# Mutating an antibody Fv against a DUF1330 protein

The target was a DUF1330 domain-containing protein from Gammaproteobacteria.

Target sequence: MAAYVIFNYLQVFDEEKILDYRRQAHPTVGKYGGRVNVGPGEMLVLEGPASCFMIIAEFADVASARAWYESPEYQAARAIREQAAEVQVSIVPVRDR

Starting Fv, numbered sequentially along each chain: VH: EVQLQQSGAELVRPGASVKLSCTTSGFSVEDLYIHWVKQRPEQGLEWIGRLIHRYGNEKYDPKFQGKATITVDTSSNTAYLHLSSLTSEDTAVYYCDGEERYRRMDYWGPGTSVTVSS VL: DIVMTQSPSSLTVTTGEKVTMTCKSSQSLLSLLSYRNLLTWYQQKPGQSPKLLIYWASNRASGVPDRFTGSGSGTDFTLSISGVQAEDLAVYYCQNTGGGIATFGAGTKLELK

Predicted complex (target, then binder):
């Protein structure tokens, strides 16, 4: 069952650090069999809290997504974005029909 | 309703320090992103810095590093601007500005006048 | 620091006229993350605190009349007021709001004849 890792960027405090984080984090996604399906771009918020943009990465399953997120490689990259943005990060399993 | 109230005017001597306060009502100070802005007499706005207390994120314009420090006391629902080593160049009105991200709104205090005289 | 250059420094107009003022940044304010232009306009009436007018270059803040229009992208931005009214007497400031050093422009003073 596929899984999405969803990054909802509510606020970006330091844009250059987030760009640097993304450069460091991107290679780690592929190493764990994931791919980025939704990258940076304009997001239209229809209701609810303000938000800047969203990133969606797809993995083969929840276990793969969690292994990636908890990996030393990803966590090293994640440290760059710590305190540079307000981000909600979730893993969402995708069910087939 | 969110309101920001600022402390009263300060008359100080060169070399002294002051601590300006900005008390929020209607919201917890933790829920606002606190900016401080300087306006010298008959001049424009200068951004001093910002503190985002919940995330431990702060940033200052380099020309205010070492001059200004922003702090928050959540128990009194108050933000502070600390100014040190005052000179005549620090004579200005100092505004606090509370950014509320949920509604894309900001709330400005009425300003605190600081006069540095020798 | 990003330098914000506003022009003109002042305008004198009659009520009912359309006014246009500009703000130029020394670097692009287009976010490579959200693709929004991270530029904010403020109004400061005499003796008052600044008030938010426009965020993301073109989005009016709550309660701002639709006679205020922000436009532009990248490094070149414009604030227009269609049908200037007496209560629009103010200084208008632009600010880089990209999350770094949030530099203000020097302001454009709007005066009425």

All structures and binding outcomes here were predicted by computer, and none was measured.

## Round 1

Heavy-chain Y55F was paired with light-chain L33D. Tyr55 had rested against target Phe13 and Glu86, hydrogen-bonding to the latter, while Leu33 had nestled among target Val12, Glu15, Ile18, Leu19 and Phe53.

The pair underperformed the starting design badly in silico, and no reliable binding pose emerged. Burying aspartate in a largely hydrophobic patch beside a glutamate was the likelier problem, though this round could not separate the mutations.

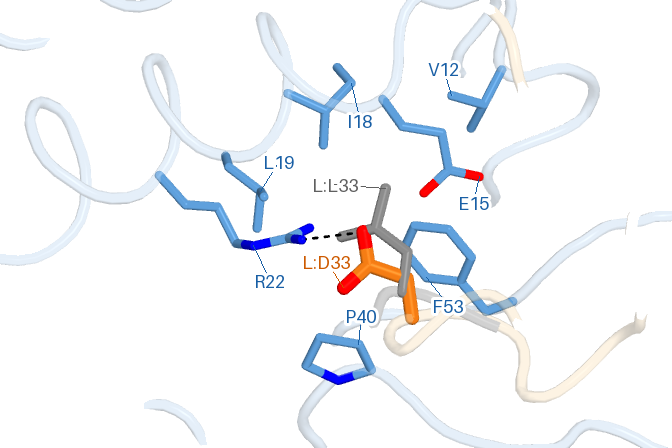
Light-chain L33D, with the old side chain gray, the new one orange, and target residues including Val12, Ile18, Leu19 and Phe53 blue. Only one of the repeated predictions is pictured each time, with dashes for its possible hydrogen bonds; the discussion ignores those that don't recur across predictions.

## Round 2

Heavy-chain Y33R replaced a ring that touched target Gln11 and Phe13 and hydrogen-bonded to Glu86. Light-chain R36T replaced an arginine that formed a salt bridge with target Glu42 and a hydrogen bond to the Met43 backbone.

In silico, this variant fell far below the start. Heavy-chain Arg33 made only a hydrogen bond to target Gln11, and light-chain Thr36 found no lasting partner. Losing both aromatic packing and a charge pair probably explained the drop.

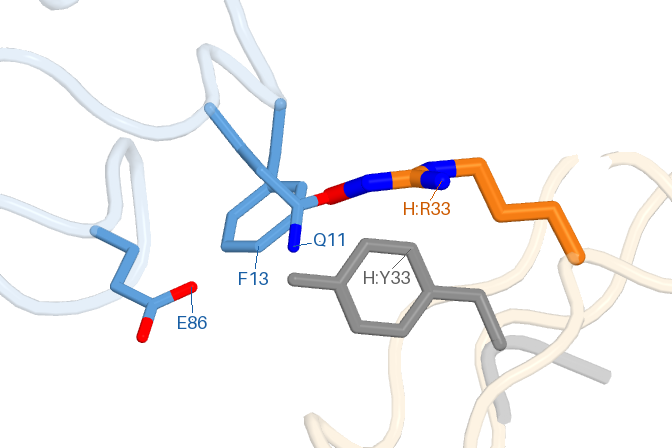
Heavy-chain Y33R with target Gln11, Phe13 and Glu86.

## Round 3

Heavy-chain R50K altered a residue that grazed target Phe13, while light-chain L33D again replaced the leucine lying against target Ile18, Leu19 and Phe53.

The result greatly underperformed the start, which remained the running best. Again the complex could not be modelled with confidence, strengthening suspicion of the aspartate shared with round 1.

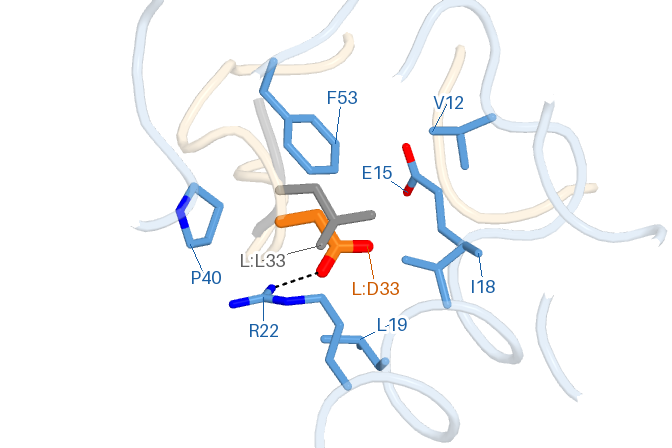
Light-chain L33D with target Val12, Glu15, Ile18, Leu19 and Phe53.

## Round 4

Heavy-chain Y55F returned, now with heavy-chain Y102K. Tyr55 had contacted target Phe13 and Glu86, and Tyr102, in CDR-H3, had leaned on target Pro49.

This combination outperformed the start in silico and became the running best. Heavy-chain Phe55 kept its packing without the hydroxyl, further implicating light-chain L33D in round 1. Heavy-chain Lys102 still touched target Pro49 and added a backbone-to-backbone hydrogen bond with Ala50. Nearby, heavy-chain Arg101 and Arg104 reached target Leu10 and Gln11, respectively, suggesting a better-seated loop.

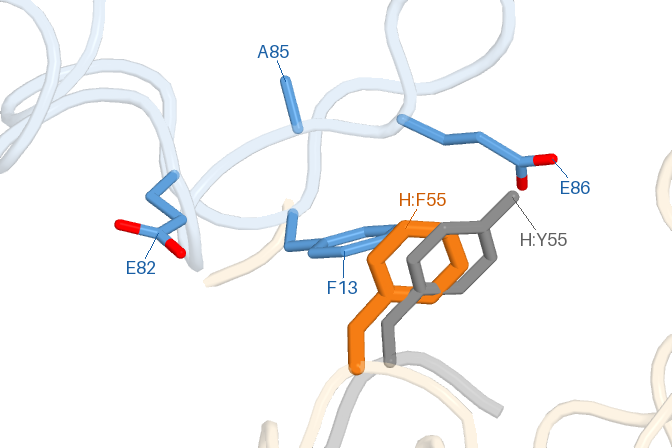
Heavy-chain Y55F with target Phe13, Glu82, Ala85 and Glu86.

## Round 5

Heavy-chain Y33V and I52V shrank two side chains bordering target Phe13. Tyr33 had also contacted target Gln11 and Glu86.

The smaller pair outperformed the running best and was carried forward. Both valines still touched target Phe13, while heavy-chain Arg50 and Arg101 gained hydrogen bonds to the target backbone at Phe13 and Val12, respectively. Less bulk may have let the loops settle against this stretch, outweighing losses that included a salt bridge between heavy-chain Lys59 and target Asp14.

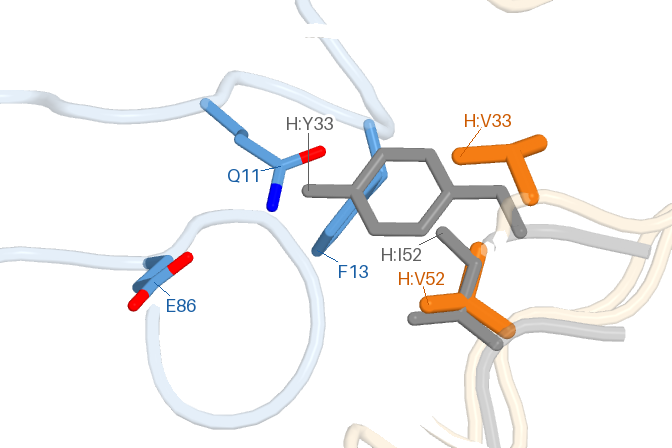
Heavy-chain Y33V and I52V with target Gln11, Phe13 and Glu86.

## Round 6

Heavy-chain N57L came with light-chain G98S. Asn57 had touched target Phe13 and hydrogen-bonded to the Gln83 backbone, whereas Gly98 had only brushed target Glu15.

The variant underperformed in silico. Heavy-chain Leu57 lay against target Phe13 and Gln83, but its side chain could not hydrogen-bond, and light-chain Ser98 added little. The missing polar bond was a plausible cost.

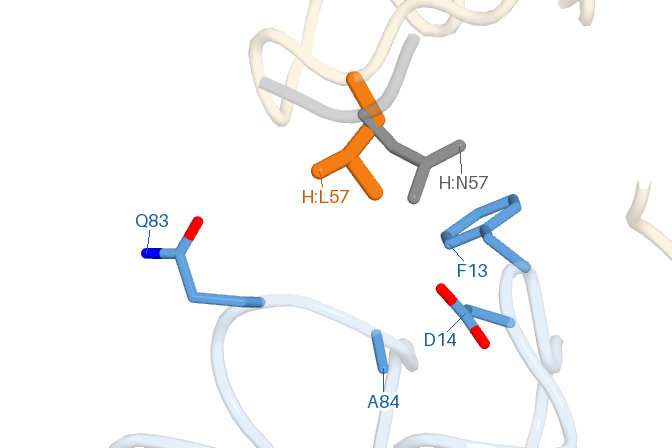
Heavy-chain N57L with target Phe13, Asp14, Gln83 and Ala84.

## Round 7

Heavy-chain V33F enlarged a residue touching target Phe13. Light-chain S34G removed a side chain in faint contact with target Gly41, Glu42, Cys52 and Phe53.

Predicted performance dropped sharply. Heavy-chain Phe33 still met target Phe13, but heavy-chain Asn57 and Lys102 lost their hydrogen bonds to the target backbone. The ring may have displaced neighbouring loops, or the glycine may have made CDR-L1 too flexible.

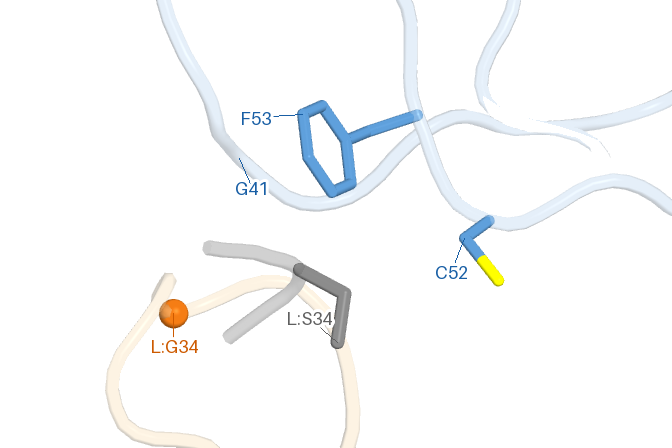
Light-chain S34G with target Gly41, Cys52 and Phe53.

## Round 8

Heavy-chain R104A trimmed a residue resting on target Ala50, and light-chain L33Q put an amide where leucine had met target Glu15, Ile18, Leu19 and Phe53.

Together they underperformed the running best. Heavy-chain Ala104 had no stable contact. Light-chain Gln33 hydrogen-bonded to target Glu15 and Arg22 but lost Leu19. Polar groups must shed water to enter an interface, so the new bonds may not have repaid the lost packing.

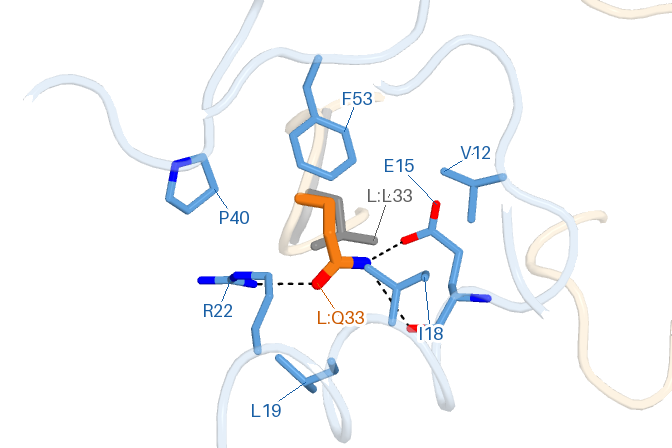
Light-chain L33Q with target Glu15, Ile18, Leu19, Arg22 and Phe53.

## Round 9

Light-chain S31H and G99L enlarged two small residues. Ser31 had hydrogen-bonded to target Glu15, and Gly99 had skimmed target Phe13.

The design underperformed by a wide margin in silico. Light-chain His31 touched target Glu15 without the hydrogen bond, and light-chain Leu99 made no persistent contact. The added bulk apparently offered nothing to replace the serine's bond.

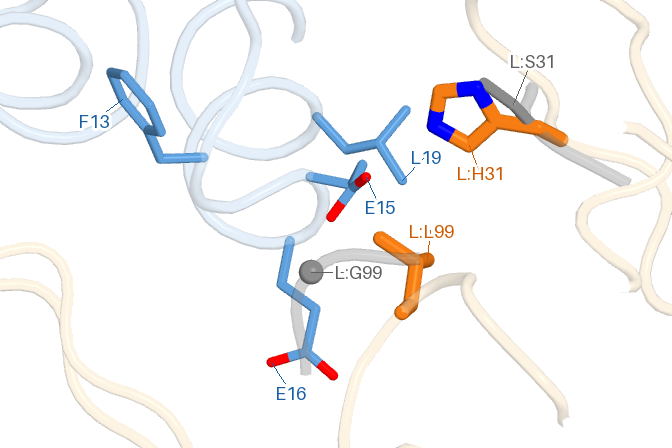
Light-chain S31H and G99L with target Phe13, Glu15, Glu16 and Leu19.

## Round 10

Heavy-chain F55N and K102M were tried together. Phe55 had lain against target Phe13 and Glu86. By now, Lys102 touched target Leu10, bonded to the Ala50 backbone and formed a salt bridge with Glu86.

This pair underperformed the running best. Heavy-chain Asn55 made only a backbone hydrogen bond to target Gln83, and heavy-chain Met102 touched only target Pro49. Losing the ring, the positive charge or both could have been responsible.

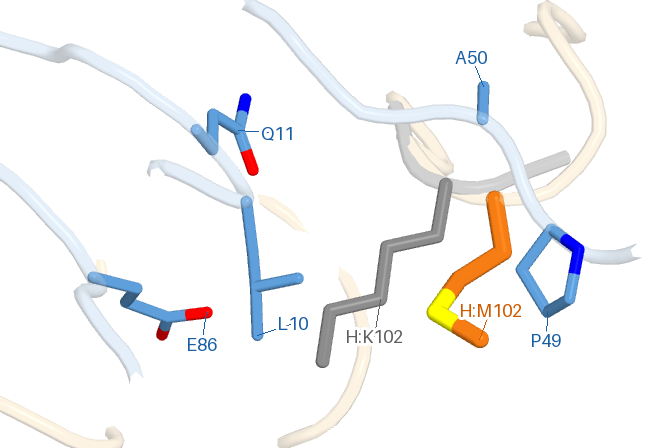
Heavy-chain K102M with target Leu10, Pro49, Ala50 and Glu86.

## Round 11

Heavy-chain R101L accompanied light-chain L32F. Arg101 had touched target Gln11 and hydrogen-bonded to the Val12 backbone, while Leu32 had rested on target Leu19.

A large computed decline followed. Heavy-chain Leu101 contacted target Gln11 and Phe13 without a hydrogen bond, and light-chain Phe32 left target Leu19, merely grazing Glu15 and Pro40. Each chain had probably surrendered a useful interaction.

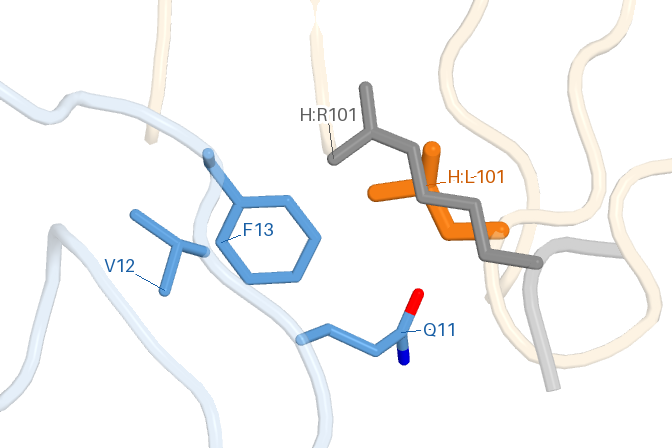
Heavy-chain R101L with target Gln11, Val12 and Phe13.

## Round 12

Heavy-chain R101K and light-chain S31R replaced the residues hydrogen-bonded to target Val12 and Glu15, respectively.

The variant underperformed severely in silico. Heavy-chain Lys101 touched target Gln11 and Phe13 but made no hydrogen bond, while light-chain Arg31 formed a salt bridge with target Glu15. Favourable charge seemed insufficient, perhaps because these sites depended more on hydrogen-bond geometry.

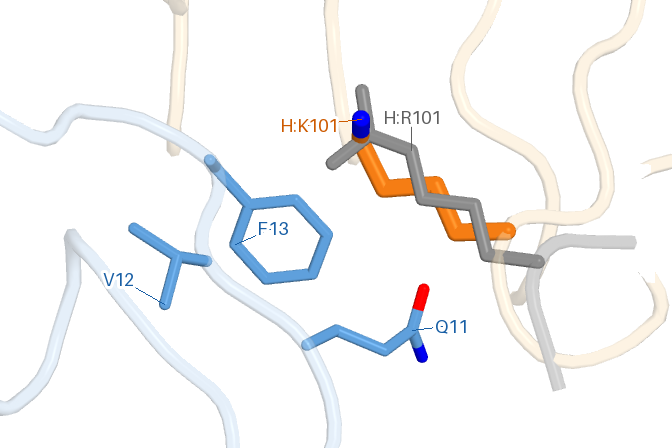
Heavy-chain R101K with target Gln11, Val12 and Phe13.

## Round 13

Light-chain L32F was retried alongside light-chain G99S. Leu32 had contacted target Leu19, and Gly99 had scarcely reached target Phe13.

The pair underperformed the running best. Light-chain Ser99 gained contacts with target Asp14 and Glu15, including a hydrogen bond, but light-chain Phe32 again lost target Leu19. That repeated loss suggested leucine fitted this helix better than a rigid ring did.

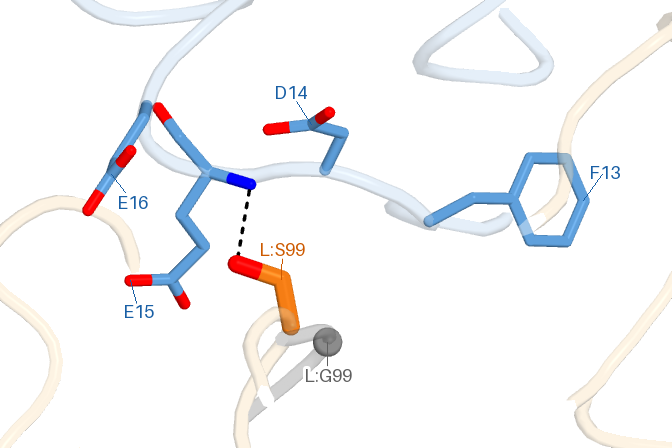
Light-chain G99S with target Phe13, Asp14, Glu15 and Glu16.

## Round 14

Light-chain G98L and G100A replaced two CDR-L3 glycines. Gly98 had lightly touched target Glu15, and Gly100 had no consistent contact.

In silico, the variant outperformed the running best and took its place. Light-chain Leu98 packed against target Glu15 as light-chain Leu38 lost that contact, while light-chain Ala100 remained unengaged. Light-chain Leu32 gained a backbone hydrogen bond to target Glu15, and light-chain Leu33 regained target Val12. Better packing, a stiffer loop or both may have helped.

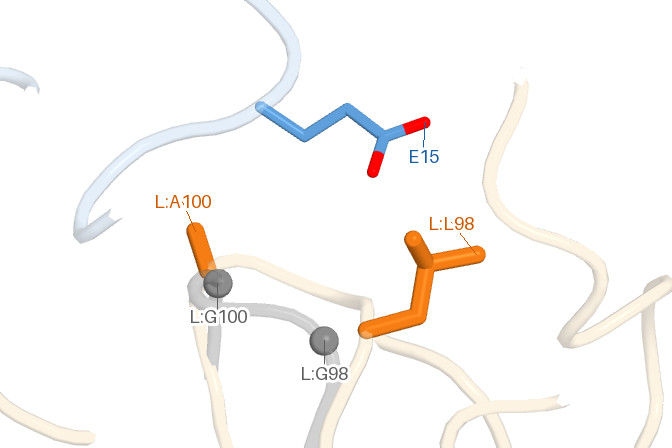
Light-chain G98L and G100A with target Glu15.

## Round 15

Heavy-chain R101Y was combined with light-chain Y35R. Arg101 had engaged target Gln11 and the Val12 backbone, and Tyr35 had covered target Pro40 and Gly41.

The computed outcome was essentially a tie, so the running best stayed. Heavy-chain Tyr101 touched target Gln11 and Phe13 and hydrogen-bonded to Glu86, while light-chain Arg35 kept only target Gly41. Heavy-chain Glu99 and Arg104 gained hydrogen bonds to target Gln11. These new polar contacts may have offset the lost bond to target Val12.

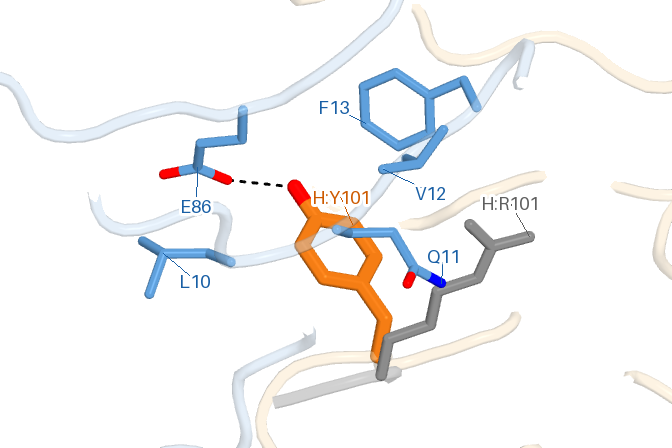
Heavy-chain R101Y with target Gln11, Val12, Phe13 and Glu86.

## The final design

The overall best came from round 14 and far outperformed the start in silico, with a confidently predicted interface. It carried heavy-chain Y33V, I52V, Y55F and Y102K, plus light-chain G98L and G100A.

Final Fv: VH: EVQLQQSGAELVRPGASVKLSCTTSGFSVEDLVIHWVKQRPEQGLEWIGRLVHRFGNEKYDPKFQGKATITVDTSSNTAYLHLSSLTSEDTAVYYCDGEERKRRMDYWGPGTSVTVSS VL: DIVMTQSPSSLTVTTGEKVTMTCKSSQSLLSLLSYRNLLTWYQQKPGQSPKLLIYWASNRASGVPDRFTGSGSGTDFTLSISGVQAEDLAVYYCQNTLGAIATFGAGTKLELK

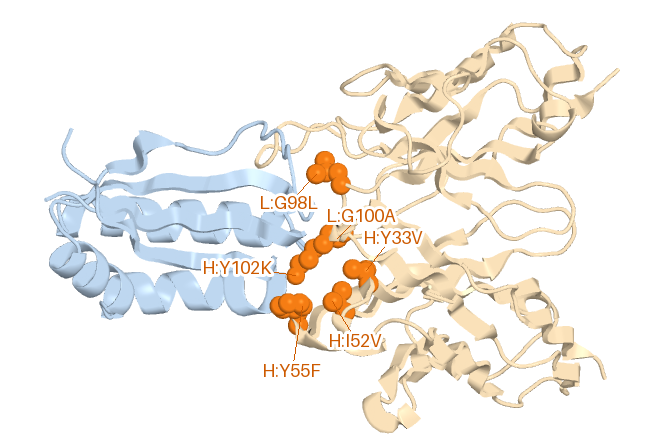
The final complex, with the target pale blue, the binder pale orange and side chains that differ from the start as orange spheres.

## What this target wants from a binder

Because mutations came in pairs, preferences at single positions remained inferences. On the heavy chain, the predictions favoured hydrophobic contact around target Phe13, with compact valines at positions 33 and 52 and a ring at 55. They also favoured hydrogen bonds to the target backbone from heavy-chain Arg50, Asn57, Arg101 and Lys102, with the lysine also pairing with target Glu86. At heavy-chain position 101, tyrosine appeared tolerable where leucine and lysine did not, possibly because it found another hydrogen bond.

On the light chain, the predictions favoured leucines at 32 and 33 against the target's hydrophobic patch around Ile18, Leu19 and Phe53. Target Glu15 was best served by a small hydrogen-bond donor at light-chain position 31 and a leucine at 98, and target Glu42 by light-chain Arg36.

The predictions most clearly disfavoured aspartate at light-chain position 33. They also argued against bulky replacements at light-chain positions 31 and 32, and against trading a well-placed hydrogen bond for hydrophobic contact alone.